Biochemist: The target is a bacteriophage T5 Orf172 DNA-binding domain-containing protein from Gammaproteobacteria, possibly just one domain of it: MVNTAQPTSIADIAYGNVYVMTHSFFSDVIKIGCTPNDPIQHAMTLSANTIGDYTLVFSLQCKNPCNVKKQIRQYLHAKAYVNEFYQVPAEVAERLLKREALRIPMLIDV

The starting binder is a nanobody, numbered sequentially rather than by an antibody scheme: QVQLQESGGGLVQAGGSLRLSCAASGSIVSKSFVGWYRQAPGKQREFVAISIGSRTNYAGSVKGRFTISRDNAKNTVYLQMNSLEPEDTAVYYCNVFYDDPTYWGQGTQVTVSA

In silico complex, binder last:
């Protein structure tokens, strides 16, 4: 594996998934993220490239999923642990993601 | 782009101690999972230690002897290895997970003589 660190480039994902995952080493911490890809495949990719395993708990297909993630971070600021990891129950994160995603509905006739 | 460089390996007698360092070229250590893996000749790569924030977890074979820590100001991850045994002989790799992608160092050799 080539160990080339690169800056995280924030790309606007117009359509994709926002998700909640757990990590095998830290059962009380969840990751909230966004991806243009299939969330189950994304969890497998993350697990293959890091220490421990990620398990997908919840995902939601929506417009601008990284904006949804960003808004949820603002609600969870006091519960933020490190970067995109949070000390909150997965059920709380799921409810917040559903609520925030419904504010930016997937449009059929725009 | 972040680059990782391990150092601190070498030859040590059983019962001795070493401290490994992993310096990152960016200010990402405070924001990341950080960890150590090792690989002995002819064996599969083995998890050693992982840290996120104040939380840590260790492989059973090293718990109580090894300690992972970090210095966020120096953007550096450490592995303090005490009571070393010949079975700890391996190339040690640091790992930093900062969202996507994951970053690995190139490894440092630790050899523990009987």
């Amino acid at each position: 594996m080539v160990n080339t660190a690169q800056p995280t480039s924030i790309a606007d994902i117009a359509y994709g998934n926002v998700y909640v995952m757990t990590h095998s080493f830290f059962s009380d911490v969840i990751k909230i993220g966004c991806t243009p890809n299939d969330p189950i495949q994304h969890a497998m990719t993350l697990s293959a490239n890091t220490i421990g395993d990620y398990t997908l708990v919840f995902s939601l297909q929506c417009k601008n999923p990284c904006n949804v993630k960003k808004q949820i971070r603002q609600y969870l600021h006091a519960k933020a642990y490190v970067n995109e990891f949070y000390q909150v129950p997965a059920e709380v994160a799921e409810r917040l993601l559903k609520r925030e995603a419904l504010r930016i509905p997937m449009l059929i006739d725009v | 782009q972040v680059q990782l460089q391990e150092s601190g390996g070498g030859l040590v007698q059983a019962g001795g101690s070493l401290r490994l360092s992993c310096a990152a070229s960016g200010s990402i250590v405070s924001k990341s999972f950080v960890g150590w893996y090792r690989q002995a000749p002819g064996k599969q790569r083995e998890f050693v230690a992982i840290s996120i924030g104040s939380r840590t977890n260790y492989a059973g074979s090293v718990k109580g002897r090894f300690t992972i820590s970090r210095d966020n100001a120096k953007n550096t991850v450490y592995l303090q290895m005490n009571s070393l045994e010949p079975e700890d002989t391996a190339v040690y790799y640091c790992n930093v997970f900062y969202d996507d992608p994951t970053y690995w160092g190139q490894g440092t050799q630790v050899t523990v003589s009987a």

How does it sit?

Structural biologist: Its CDR2 lies across target loop residues F25, F26, Y81 and V82, with binder R55 forming a salt bridge to target D28. In CDR1, F33 meets target H23, F26 and F85. Framework Y37 and F47 cover target I51, while F97 in CDR3 reaches the target helix at L46. Every structure and outcome here is a computed prediction, not a laboratory measurement.

Biochemist: What do the replacements G53T and Y103L do?

Structural biologist: Predicted affinity falls, so the start remains our reference, the best design so far. Originally, G53 in CDR2 grazes target Y81 and V82, and Y103 in CDR3 rests on target T4. The variant cannot be placed reliably, so its contacts offer no explanation.

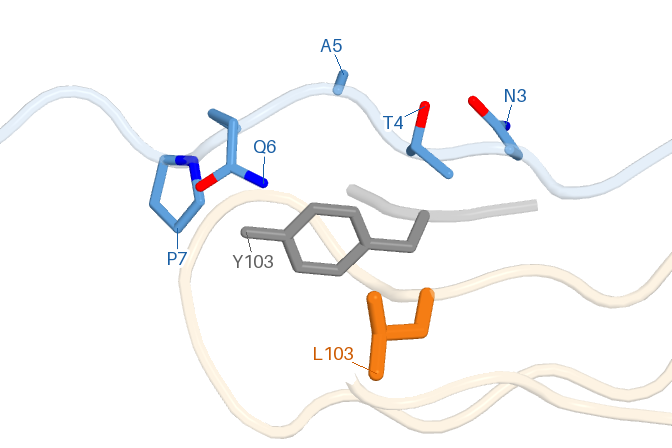
Y103L near target T4 and Q6, with the old side chain gray, the new one orange and target residues blue. Throughout, dashed lines are the polar contacts of just the one model drawn; the text goes by what most predictions agree on, which may be fewer bonds.

Biochemist: And F33I with T102G?

Structural biologist: The predicted effect is strongly positive, and this becomes the reference. I33 keeps target F85 but leaves H23 and F26. G102 gives up threonine's hydrogen bond to the target N49 backbone, which binder W104 now supplies, and binder K31 gains a backbone hydrogen bond with target N83. Smaller side chains may let the loops settle, though neither replacement can be credited alone.

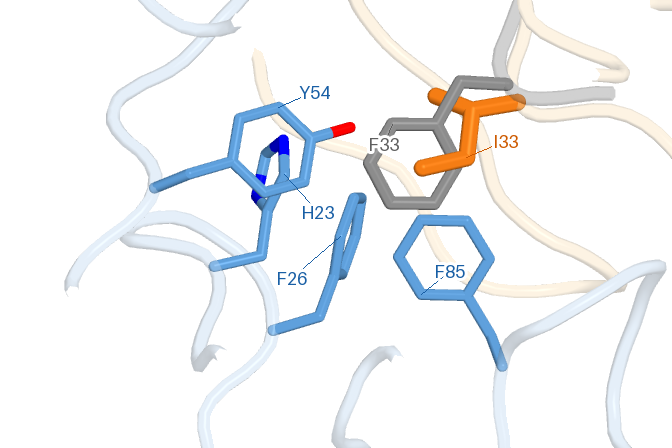
F33I among target H23, F26, Y54 and F85.

Biochemist: What about Y98W in CDR3?

Structural biologist: It is inferior by the score. Tryptophan keeps the backbone hydrogen bond to target N83 but loses tyrosine's packing there, and binder D100 leaves target L46. The larger ring may fit this edge poorly.

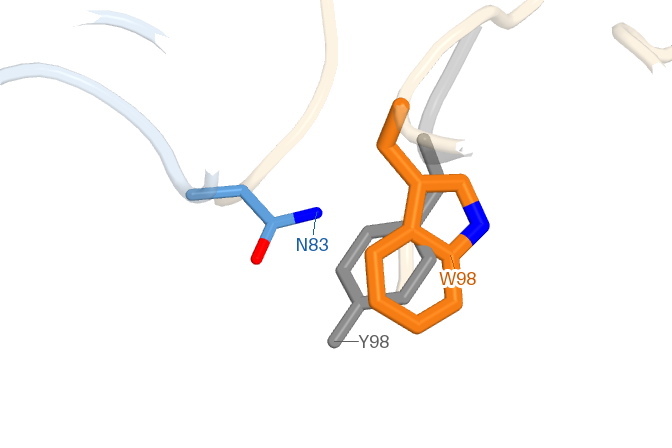
Y98W beside target N83.

Biochemist: How do I52V and G53L fare in CDR2?

Structural biologist: Predicted affinity falls. The shorter V52 loses isoleucine's contacts with target Y81 and V82, while L53 spreads over these and their neighbors. The binder shifts, perhaps to accommodate a side chain where glycine has none.

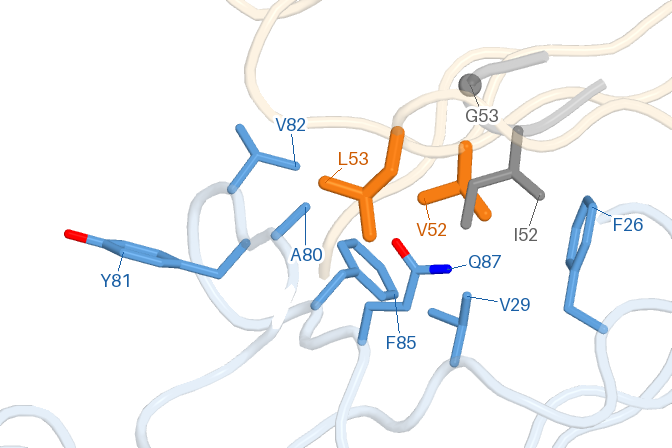
I52V and G53L near target F26, V29, Y81 and V82.

Biochemist: Suppose I52Y comes with F97Y?

Structural biologist: The predicted effect is strongly negative. Y52 hydrogen-bonds to target D28 but abandons Y81 and F85. Y97 keeps most of phenylalanine's packing and hydrogen-bonds to target K31. The new polar contacts apparently cannot make up for the lost fit against the aromatic rings.

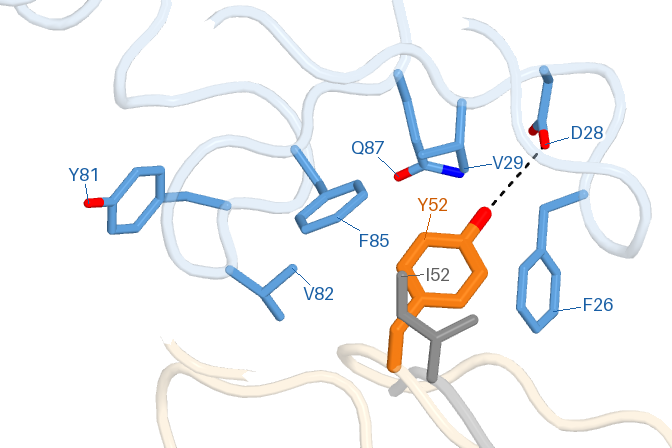
I52Y with target F26, D28, Y81 and F85.

Biochemist: What does Y98G do alone?

Structural biologist: Predicted affinity drops. Glycine loses the contacts with target N83, its backbone bonding to target K31 instead, and binder F97 leaves target K31 and F85. Added flexibility may let CDR3 rearrange unfavorably.

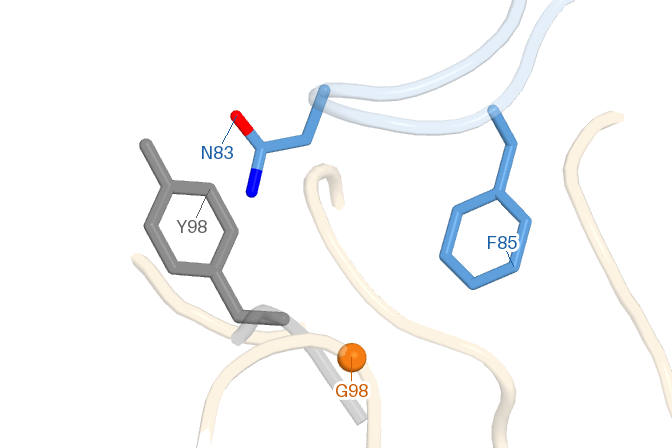
Y98G near target N83 and F85.

Biochemist: And the trial pairing G35R with F97I?

Structural biologist: It is far inferior by the score. Where G35 in CDR1 only brushes target I51, arginine forms a salt bridge with target D53, but binder F47 and I50 both lose target I51. I97 retains target F85 while losing K31, L46 and T50. Disrupted hydrophobic packing probably outweighs the new charge pair.

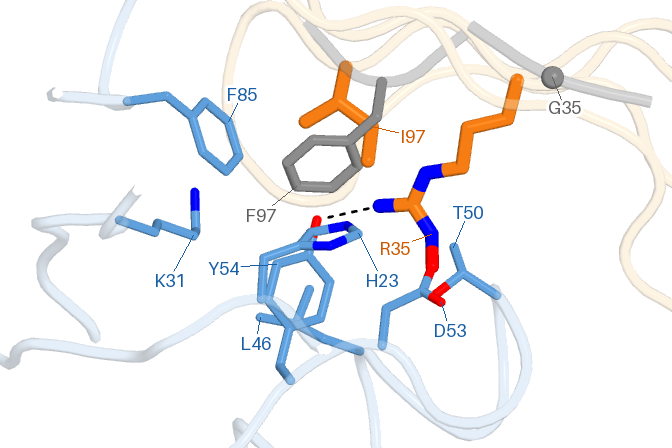
F97I and G35R with target L46, T50, D53 and F85.

Biochemist: What follows from R55N and Y98R?

Structural biologist: Predicted affinity falls sharply. The neutral N55 keeps target F26 and hydrogen-bonds to Y81, but loses the D28 salt bridge and the packing against Y81. R98 keeps its backbone bond to target N83 without tyrosine's packing. This trial cannot separate those losses.

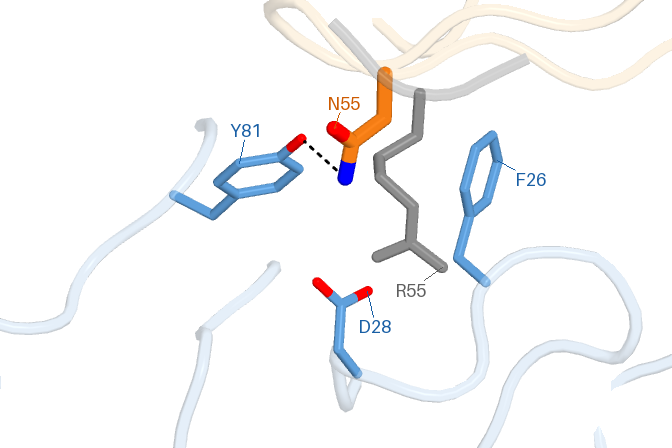
R55N beside target F26, D28 and Y81.

Biochemist: How about I33E with D100K?

Structural biologist: The predicted effect is negative, and large. E33 trades packing on target F85 for hydrogen bonds to H23 and Y54. In CDR3, K100 loses aspartate's salt bridge to target K31 and hydrogen bond to H42. Burying a carboxylate among aromatic rings could be costly, as could reversing the charge near a lysine.

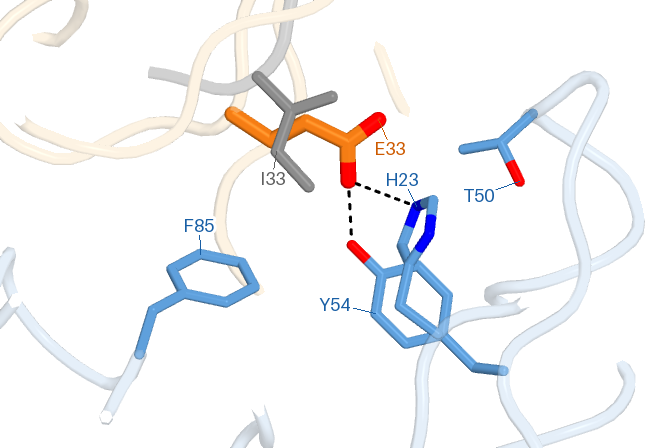
I33E among target H23, T50, Y54 and F85.

Biochemist: And P101K in CDR3?

Structural biologist: Predicted affinity rises, and P101K joins the reference. Proline only skims target N49 and T50, and lysine finds no lasting partner. Elsewhere, binder S54 gains a backbone hydrogen bond to target Y81, while binder F97 leaves target K31 and F85. Removing proline may relax the loop, but the contacts do not clearly explain the gain.

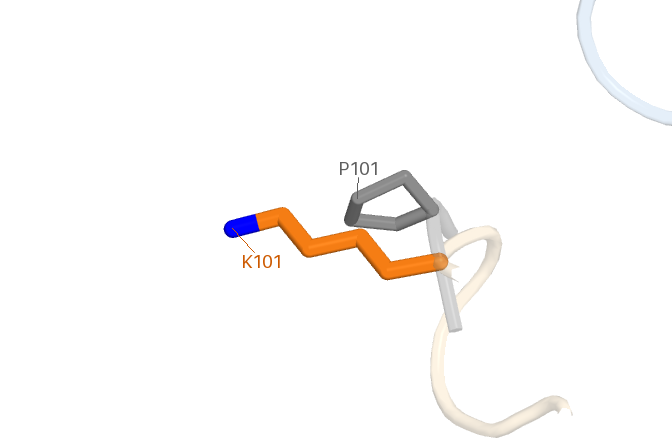
P101K, with no target residue near enough to draw.

Biochemist: What happens with G35I and G53V?

Structural biologist: The pair is far inferior by the score. Both glycines hardly reach the target, whereas I35 meets target I51 and V53 presses on the loop around target Y81. The binder moves, its I50 losing target I51 and its I52 losing target Y81. The added bulk seems to displace existing contacts.

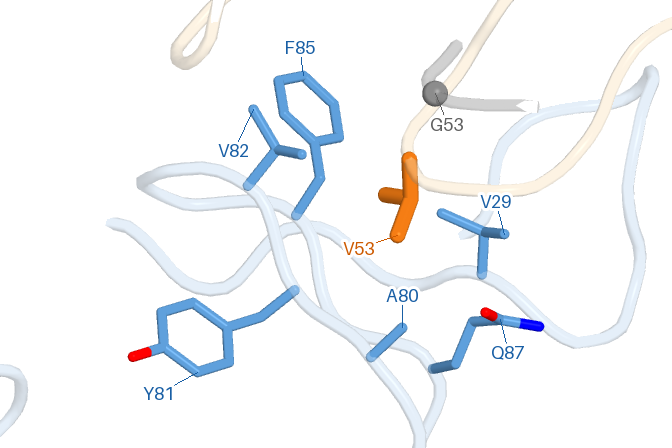
G53V near target A80, Y81, V82, F85 and Q87.

Biochemist: What about S32A with I52L?

Structural biologist: The predicted effect is positive, and both enter the reference. A32 in CDR1 loses serine's faint touch on target V82. L52 keeps isoleucine's partners, target F26, Y81, V82 and F85. Nearby, binder I33 gains target H23 and F26, and binder K31 packs against target N83. Leucine's different branching or the smaller alanine may let CDR1 sit closer.

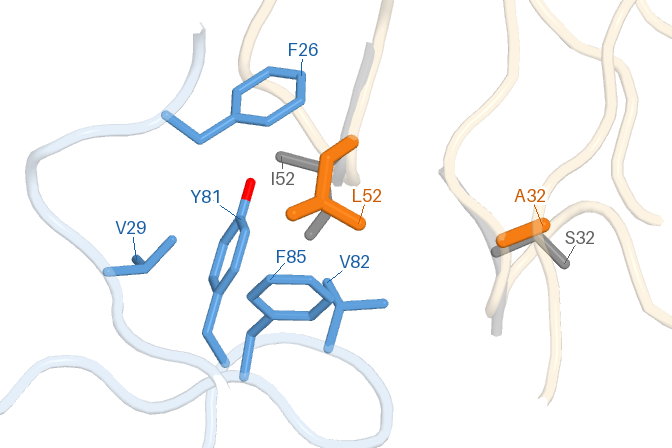
I52L and S32A with target F26, Y81, V82 and F85.

Biochemist: How do F97A and Y98R compare?

Structural biologist: They are about level by the score, so the reference stays. A97 keeps target T50 but loses L46, N49 and Y54, while position 98 grazes target N83 either way. New hydrogen bonds from binder N95 to the target backbone at N49 and I51 may offset the missing ring.

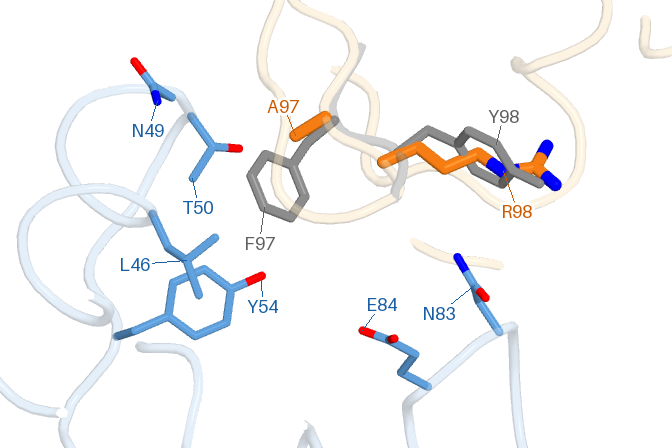
F97A and Y98R near target L46, T50, Y54 and N83.

Biochemist: And S54R with R55L?

Structural biologist: Predicted affinity is essentially unchanged, and neither is kept. Position 54 retains its backbone bond to target Y81. L55 loses arginine's salt bridge and side-chain hydrogen bonds, yet still lies against target F26, V29 and Y81. That suggests packing matters more here than charge.

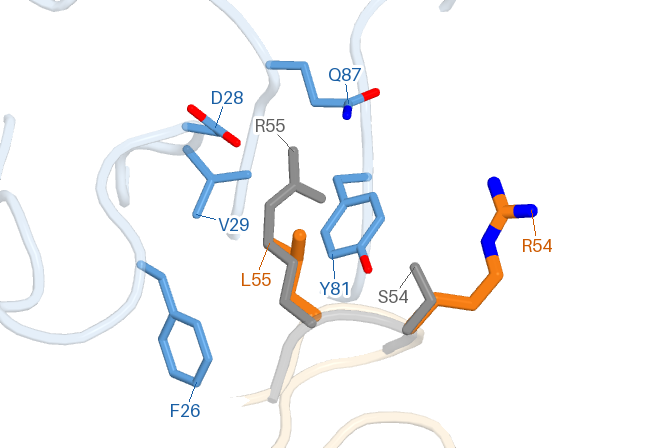
R55L and S54R with target F26, D28, V29 and Y81.

Biochemist: What do L52F and F97Y give?

Structural biologist: The predicted effect is negative. F52 has the same partners as leucine, but binder I33 loses target H23 and F85, and Y97 loses target L46. A ring at 52 may crowd CDR1, although both aromatic replacements there come with F97Y, which could itself be responsible.

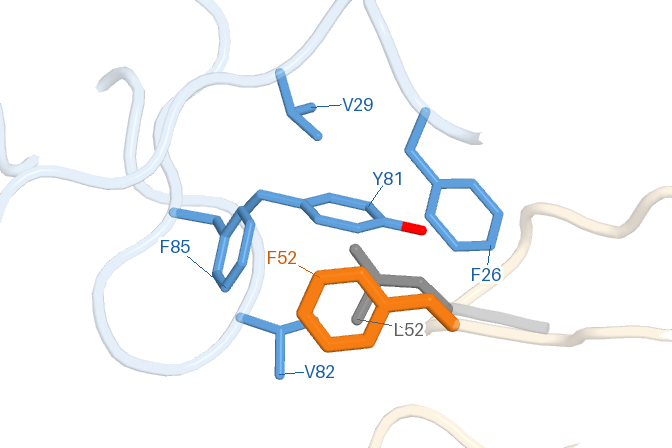
L52F among target F26, Y81, V82 and F85.

Biochemist: And Y98R by itself?

Structural biologist: The predicted effect is neutral, leaving the reference in place. Arginine, like tyrosine, only brushes target N83. This points toward R55N as the cause of the earlier paired loss, though the reference has changed since then.

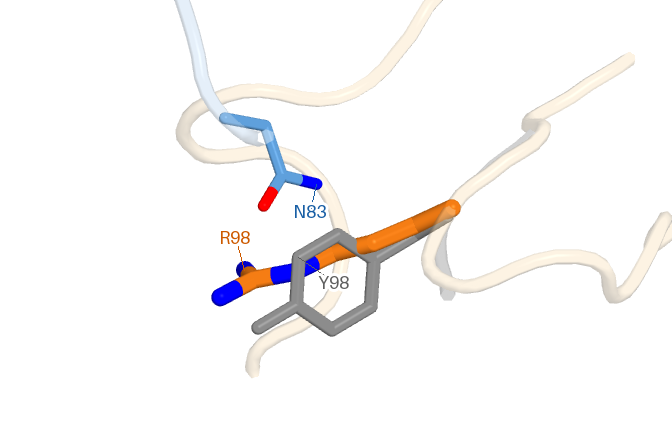
Y98R beside target N83.

Biochemist: Which design is best overall?

Structural biologist: The one carrying S32A, F33I, I52L, P101K and T102G, which has a confidently predicted interface and is far superior to the start by the score: QVQLQESGGGLVQAGGSLRLSCAASGSIVSKAIVGWYRQAPGKQREFVAISLGSRTNYAGSVKGRFTISRDNAKNTVYLQMNSLEPEDTAVYYCNVFYDDKGYWGQGTQVTVSA

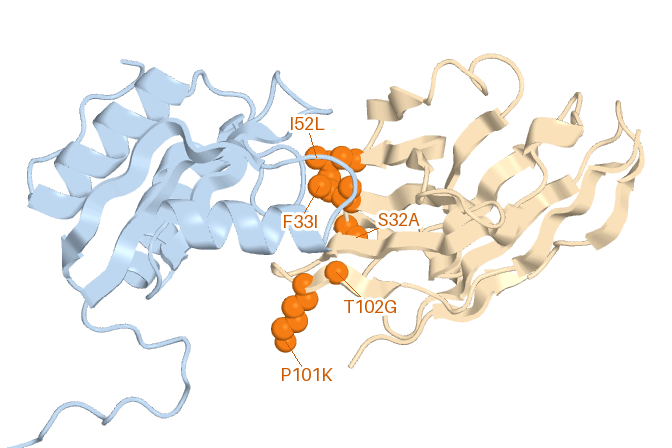
The final complex, with the target pale blue, the binder pale orange and side chains that differ from the start as orange spheres.

Biochemist: So what does this target want from a binder?

Structural biologist: The predictions favor medium-sized aliphatic side chains, binder I33 and L52, against the aromatic patch of target F26, Y81 and F85, with CDR2 backbone hydrogen bonds to Y81. They favor hydrophobic binder F47 and I50 over target F25 and I51, a side chain at binder 55 that packs against target Y81, and acidic binder D100 near target K31. Small residues at binder 32 and 102 and lysine at 101 seem to help indirectly.

Binder 97 tolerates alanine and 98 arginine, but tryptophan or glycine at 98 lowers predicted affinity. The predictions also disfavor enlarging binder G35 or G53, aromatics at 52 together with Y97, and glutamate at 33 with lysine at 100, though these warnings all rest on paired replacements.